Scientist: The target is a DUF222 domain-containing protein from Streptomycetaceae, possibly just one domain of it: MNLTEALDKAVAALKAPLEPTDREQGWTDDLRREIQEEISVHRSALRRHGPWLASYVRPRLGEWMAREGVQPGRLHAVVMDAQTRLADARA

The starting binder is an antibody Fv: VH: EVQLVQSGAEVKKPGSSVKVSCKASGGIFILHEISWVRQAPGQGLEWMGGIRPVLDRINYAQKFQGRVTITADESTSTAYMELSSLRSEDTAVYYCARPGTLATGEGTSWGQGTLVTVSS VL: NFMLTQPHSVSESPGKTVTISCTRSSGDIGDYNVYWYQQRPGSAPTTVIYRRKYRASGVPDRFSGSIDSSSNSASLTISGLKTEDEADYYCQSYDDDIGVAVFGGGTKLTVL

In silico complex, binder last:
Amino acid sequence: MNLTEALDKAVAALKAPLEPTDREQGWTDDLRREIQEEISVHRSALRRHGPWLASYVRPRLGEWMAREGVQPGRLHAVVMDAQTRLADARA
Amino acid sequence: EVQLVQSGAEVKKPGSSVKVSCKASGGIFILHEISWVRQAPGQGLEWMGGIRPVLDRINYAQKFQGRVTITADESTSTAYMELSSLRSEDTAVYYCARPGTLATGEGTSWGQGTLVTVSS
Amino acid sequence: NFMLTQPHSVSESPGKTVTISCTRSSGDIGDYNVYWYQQRPGSAPTTVIYRRKYRASGVPDRFSGSIDSSSNSASLTISGLKTEDEADYYCQSYDDDIGVAVFGGGTKLTVL
């Protein structure tokens, strides 16, 4: 799965209604929308301006989820995959 | 650090329009979200709308729907708010603001404000 | 569409603690971000708290934000009050269903 596919997958997962298990893992509607929007910003930046721009917008999604008390689970895993691929694209 | 500098004060007649500018310096403009907030004399803050250019997203408060137009010019790093069909009740200080995000690690940055006076 | 209700004014002595409430009329406030702004007379607002509890850069740790689900409210707490804290304080939250924000009516803090 390439970077674009991973970002699209993450955005789609975060746009879907939260499941009860997501809420138990610490997700709220505001948190998922904010993280989805942040991923969308990076995706748009890569499409319009290329990988050079990503080096100025450092993804901090894992730190954000940790501050909100988000536990490991399906949404956490999808977001972490997107962050890892964004970090690799900076190089 | 992002700084927001707004256009100068304006005096307008009822029924006319006003266009306030908000020039951003620092950061990469297309990644900003720019909100517009007004404050009538002696009154509180009132959100008017916002734009995020990278997402082609514009939202307006229902109260201003149809009278307000928010735009952005990437080449000059400037956001604009135009309010039409001005009334005396539109006399206010108009602020632009850039909300903080975890990506920037900052709180909201505010412009200095633009006084718009509507009088006959 | 929702409203944010703040007390019109609060006052307290220097060195004491004050709490300014912000009650959301509909929707669970815990599901939405809340921002707090300080505005001194004649000045533009500045950010104190973003995303419920995070202090903006340069804001002292005697300022804190919290959520109380039972009253459906957010609170700005200022401990060790100083005369320089005398200002108007506004809360802001969002209605994500229609993509808009709402400000509270503002609270005038007097430090006596």

How does it sit on the target?

Colleague: It has no reliably predicted placement. Every structure and outcome we discuss is computed, not measured. H: and L: mark the binder's heavy and light chains, target residues have no prefix, and numbering is sequential along each chain.

Scientist: What does the first step, L:R51V in CDR-L2, do?

Colleague: Predicted affinity is lower. A long, positive side chain becomes short and nonpolar, but neither version is placed well enough for contacts to explain the result. The start remains the working design.

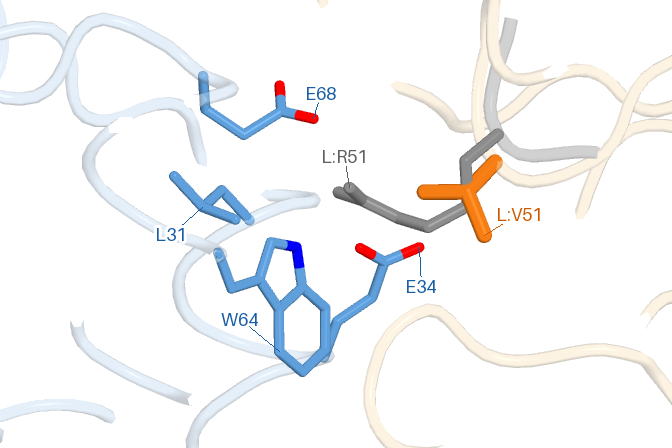
L:R51V with target L31, E34, W64 and E68, showing the old side chain in gray, the new in orange and target residues in blue. The close-ups each come from a single predicted structure, whose polar contacts are dashed; only those that persist from model to model count as bonds in the text.

Scientist: And L:Y35W, in CDR-L1?

Colleague: It is predicted to be tolerated, with no clear gain. The placement stays uncertain with the larger ring, and tyrosine is kept.

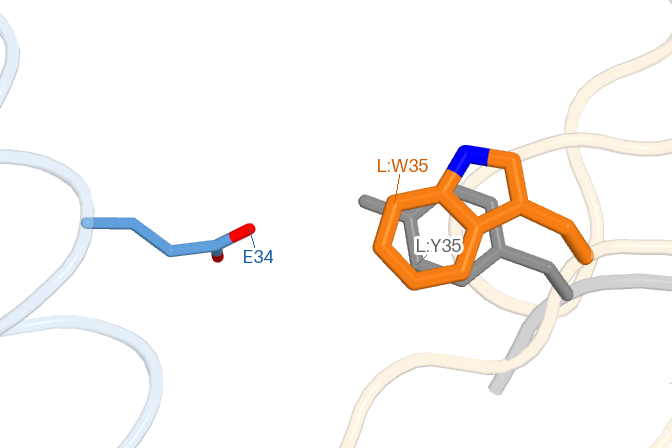
L:Y35W beside target E34.

Scientist: What about H:A103F/L:D97E, in CDR-H3 and CDR-L3?

Colleague: The modelled interface improves, and the binder now takes a definite position. H:F103 rests against E38, V57 and R58, while L:E97 makes no consistent contact. The ring plausibly supplies packing surface that alanine lacks, though this step cannot separate the edits. Both enter the working design.

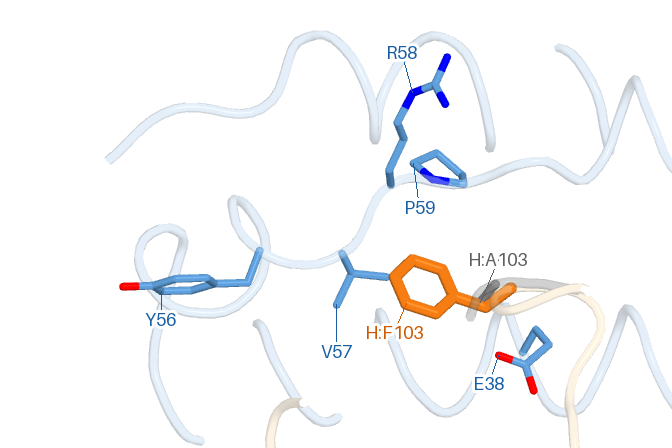
H:A103F with target E38, Y56, V57, R58 and P59.

Scientist: How does H:R57S/L:K53R compare with that?

Colleague: Predicted affinity is far lower, and the binder loses its defined position. H:R57 in CDR-H2 forms a salt bridge with E37, whereas L:K53 in CDR-L2 only grazes R67. Removing the bridge seems the likelier cause, but the edits come together. Neither is kept.

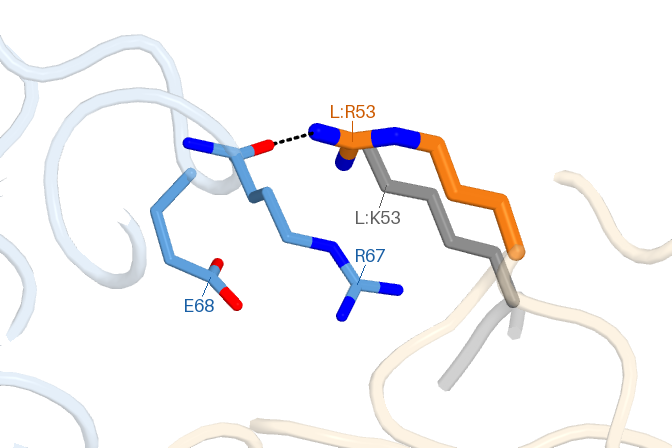
L:K53R near target R67 and E68.

Scientist: And H:V54H/L:D31R?

Colleague: The modelled interface deteriorates sharply, leaving no dependable placement. H:V54 in CDR-H2 lies against V41, S44 and A45. L:D31 in CDR-L1 pairs with R23 and shares a backbone hydrogen bond with D30, despite touching the like-charged D29. Histidine may fit that helical patch poorly, and arginine may repel R23; either could be responsible.

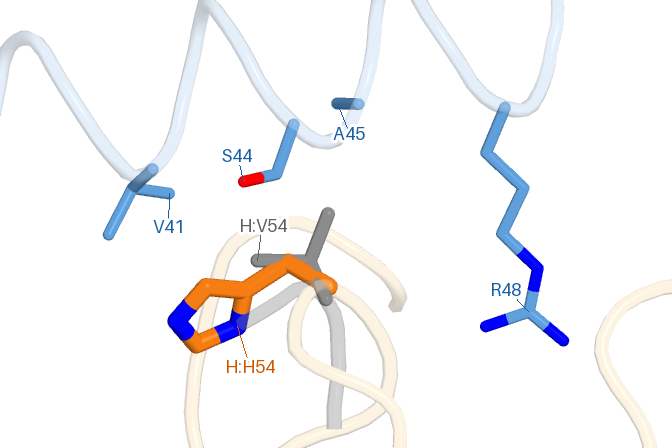
H:V54H with target V41, S44, A45 and R48.

Scientist: What happens with L:R52Q in CDR-L2?

Colleague: The modelled interaction gets much weaker, and the docking becomes uncertain. Arginine here forms a salt bridge with D30, which neutral glutamine cannot do, so the lost charge may contribute.

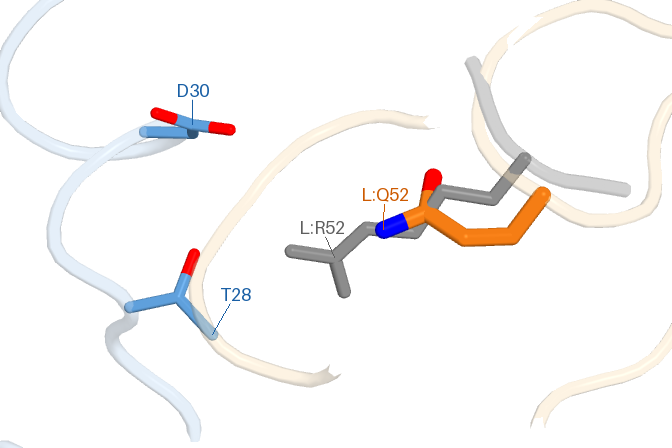
L:R52Q beside target T28 and D30.

Scientist: And H:L102D, in CDR-H3?

Colleague: It is predicted to be severely damaging. Leucine nestles against E34, I35 and W64, with a backbone hydrogen bond to W64. The aspartate version has no reliable placement, plausibly because it removes nonpolar surface and brings negative charge near E34.

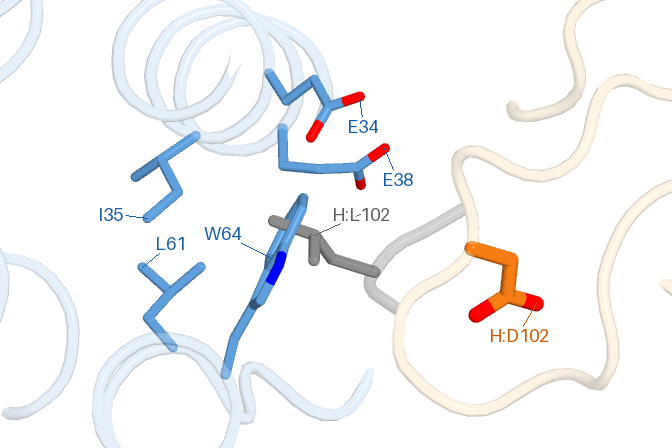
H:L102D among target E34, I35, E38, L61 and W64.

Scientist: What about H:L102V?

Colleague: Predicted affinity is again far lower, with the docking unresolved. Valine is nonpolar but shorter, and branches closer to the backbone. This suggests that hydrophobicity alone is insufficient, and that reach or shape matters too.

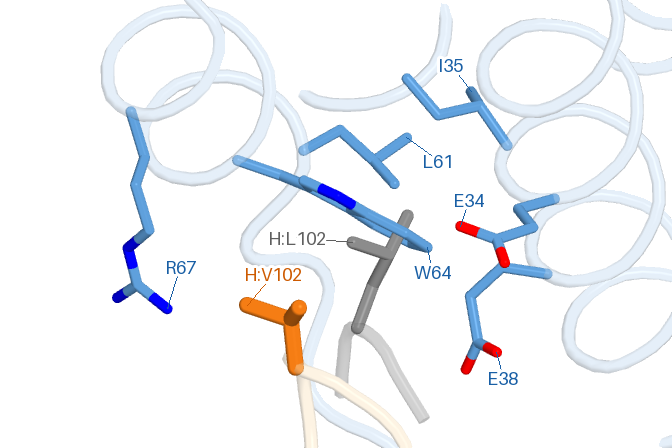
H:L102V among target E34, I35, E38, L61, W64 and R67.

Scientist: What does the framework edit L:Y50M do?

Colleague: The modelled interface deteriorates greatly. L:Y50 leans on W64, and with methionine the binder finds no clear position. A flexible chain may be a poor substitute for a flat ring against tryptophan.

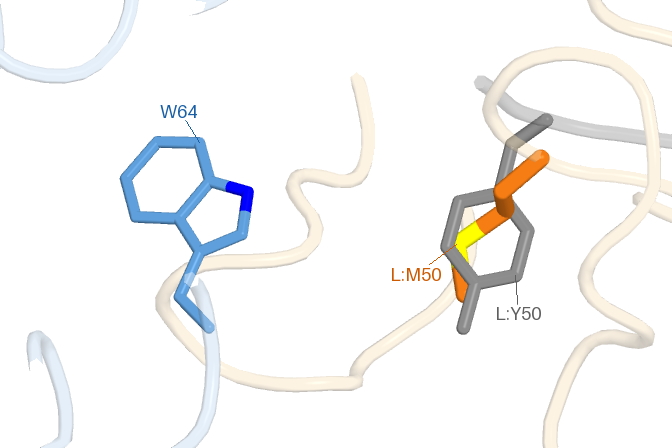
L:Y50M beside target W64.

Scientist: And L:Y50E?

Colleague: The modelled interaction gets weaker. The binder stays placed, but glutamate makes no lasting contact. W64 also loses its packing with L:Y54 and its hydrogen bond with H:L102, while L:D96 comes near the like-charged D30. Both replacements suggest the ring matters, though the contacts don't explain why methionine costs more.

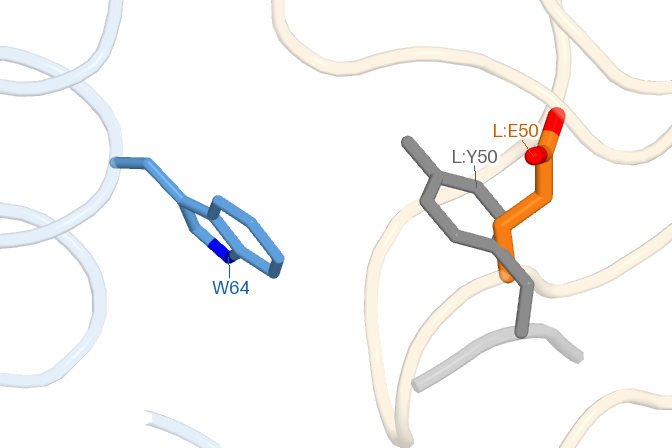
L:Y50E beside target W64.

Scientist: How does L:R51E fare?

Colleague: Predicted affinity is much lower, and no clear placement survives. In the working design, L:R51 bridges to both E34 and E68 and lies against W64. Reversing its charge probably turns attraction into repulsion.

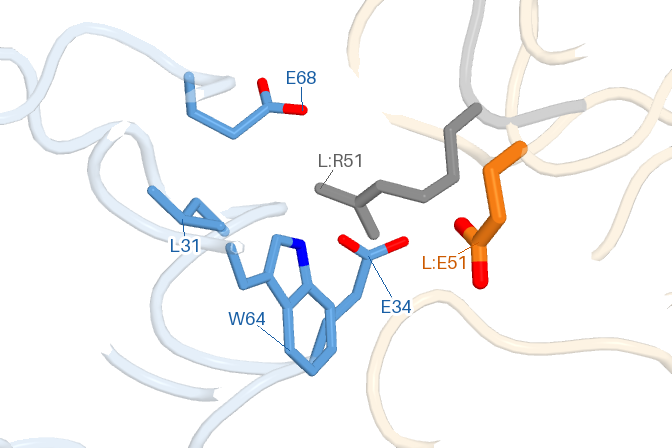
L:R51E with target L31, E34, W64 and E68.

Scientist: And H:F103A/H:E106D, both in CDR-H3?

Colleague: The pair is predicted to be damaging, and the docking turns uncertain. Alanine removes the ring that meets E38, V57 and R58, whereas H:E106 has no regular contact to lose. That fits a role for phenylalanine without isolating it. The working design is still the start plus H:A103F/L:D97E.

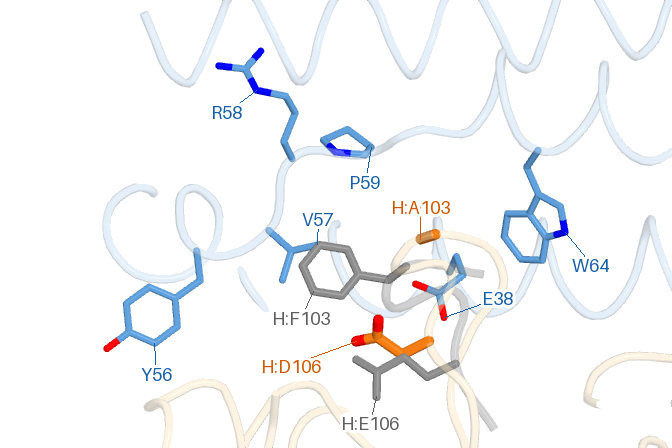
H:F103A/H:E106D with target E38, Y56, V57, R58, P59 and W64.

Scientist: What about H:V54I?

Colleague: Predicted affinity is higher. Isoleucine keeps valine's contacts with V41, S44 and A45 and adds backbone hydrogen bonds to S44 and R48. Elsewhere, L:Y32 now touches D30, while H:R52 leaves V41 and L:R52 loses its bridge to D30. The extra carbon may adjust how the binder seats on the helix. This edit joins the working design.

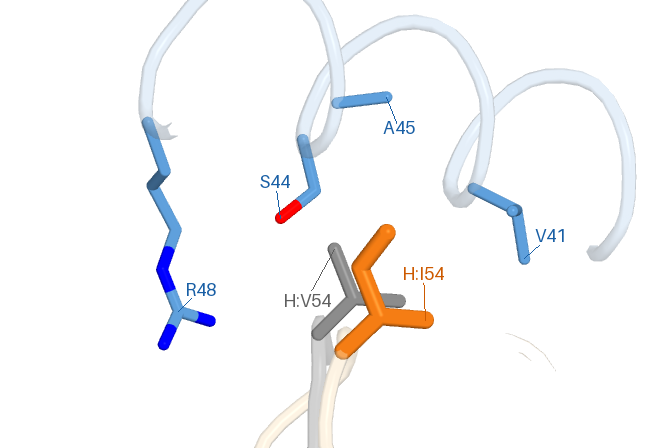
H:V54I with target V41, S44, A45 and R48.

Scientist: From there, what does L:R52S do?

Colleague: The modelled interface deteriorates. Arginine now only brushes T28 and E68, and serine has no persistent contact, although H:P53 gains a backbone hydrogen bond to R48. These contacts explain little. Longer-range attraction to the acidic surface could account for arginine outperforming both serine and glutamine, and it stays.

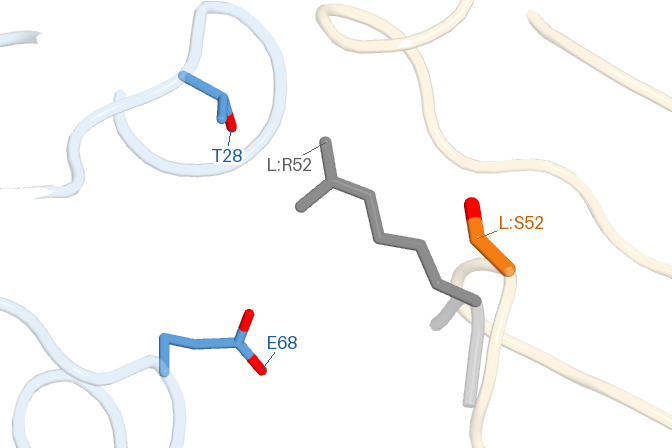
L:R52S near target T28 and E68.

Scientist: And L:D96Y, in CDR-L3?

Colleague: It is predicted to be advantageous. Aspartate touches R33 but sits close to the negative D30, whereas tyrosine lies against both. It probably relieves repulsion while adding packing surface, and it is carried forward.

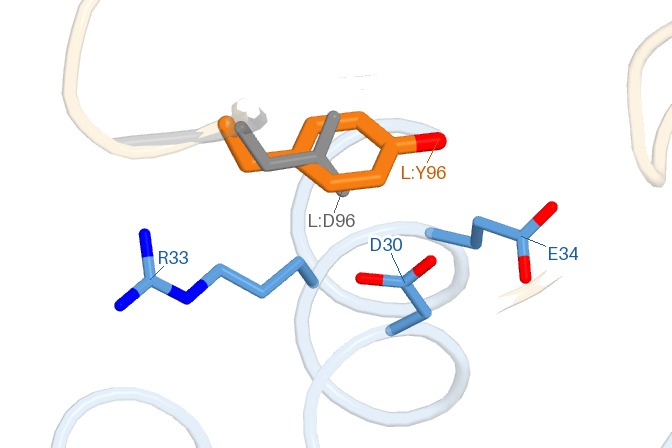
L:D96Y with target D30, R33 and E34.

Scientist: What happens with L:N33R in CDR-L1?

Colleague: Predicted affinity is lower. Asparagine fits against D30, with a backbone hydrogen bond there and another hydrogen bond to E34; arginine merely skims both. D30 gains bridges to L:R51 and L:R52 and a hydrogen bond to L:Y96, but loses L:Y32. A bridge that L:E97 by now makes to R33 also goes. Compact hydrogen bonding seems more useful here than added charge, and asparagine stays.

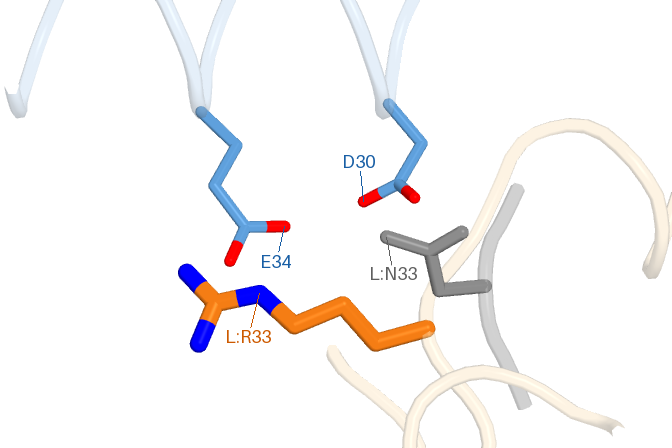
L:N33R beside target D30 and E34.

Scientist: And H:R52T/H:L102I?

Colleague: The modelled interaction gets weaker. In CDR-H2, threonine gives up arginine's salt bridge to E37 and finds no steady partner. H:I102 keeps W64 but trades E34 and I35 for packing and a backbone hydrogen bond with R67. H:I54 also loses its bond to S44. Either edit could be responsible, and neither is kept.

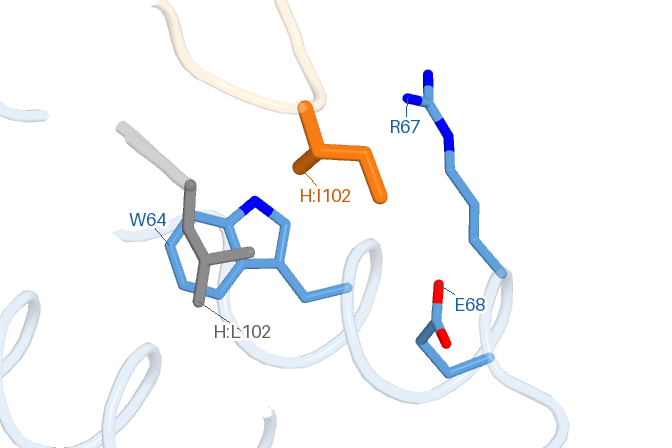
H:L102I with target W64, R67 and E68, the old binder overlaid on the new pose.

Scientist: What about H:L102Y?

Colleague: Predicted affinity is about the same. Tyrosine meets R60 and W64 in place of leucine's E34, I35 and W64. L:Y35 and L:Y96 gain hydrogen bonds to E34, while L:N33 loses its packing with D30 and L:R51 its bridge to E68. The changes may offset each other, and leucine stays.

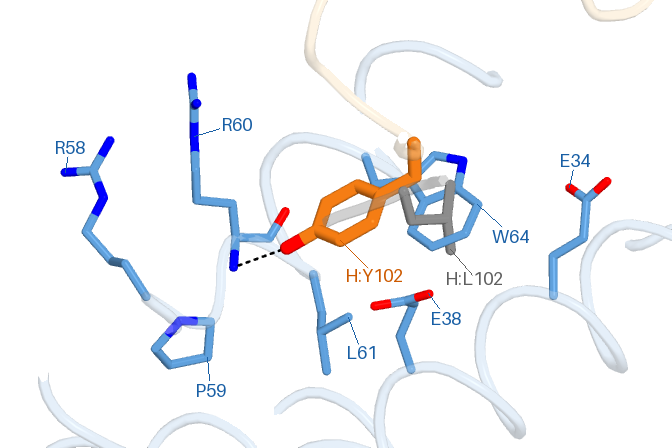
H:L102Y among target E34, E38, R58, P59, R60, L61 and W64.

Scientist: Which design ranks highest overall?

Colleague: The one carrying H:V54I/H:A103F/L:D96Y/L:D97E. Its predicted affinity is far higher than the start's, although confidence in the modelled interface is only moderate. Its sequence is: VH: EVQLVQSGAEVKKPGSSVKVSCKASGGIFILHEISWVRQAPGQGLEWMGGIRPILDRINYAQKFQGRVTITADESTSTAYMELSSLRSEDTAVYYCARPGTLFTGEGTSWGQGTLVTVSS VL: NFMLTQPHSVSESPGKTVTISCTRSSGDIGDYNVYWYQQRPGSAPTTVIYRRKYRASGVPDRFSGSIDSSSNSASLTISGLKTEDEADYYCQSYDYEIGVAVFGGGTKLTVL

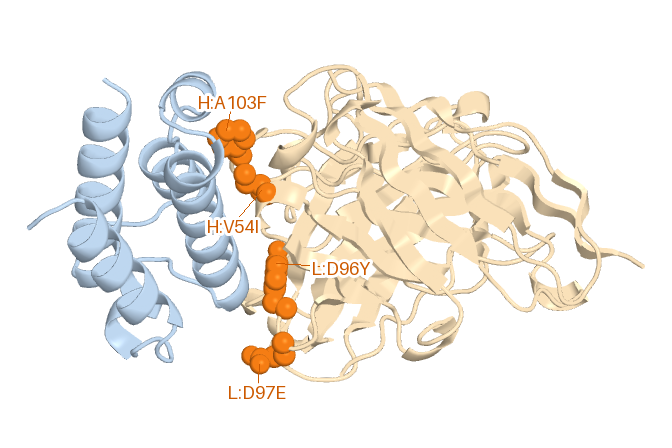
The final complex, with the target pale blue, the binder pale orange and side chains that differ from the start as orange spheres.

Scientist: So what does this target want from a binder?

Colleague: The predictions favor arginines facing its acidic helices: L:R51 at E34 and E68, L:R52 nearby and, judging from paired edits, H:R52 and H:R57 at E37. Acidic side chains meet its arginines, with L:D31 at R23, L:E97 at R33 and H:D56 at R48, though no step isolates these.

They also favor substantial packing surfaces: leucine or tyrosine at H:102 against W64, isoleucine at H:54 on V41, S44 and A45, tyrosine at L:96 across D30 and R33, and probably phenylalanine at H:103 against E38. Tyrosine is preferred at L:50, although it is not among the final design's contacts, and compact, polar asparagine at L:33.

The predictions argue against shortening H:L102, removing the positive charge of L:R51 or L:R52, or leaving an acid at L:96. Nor does an acidic patch welcome arginine everywhere: L:N33R suggests that a side chain must fit the site as well as complement its charge.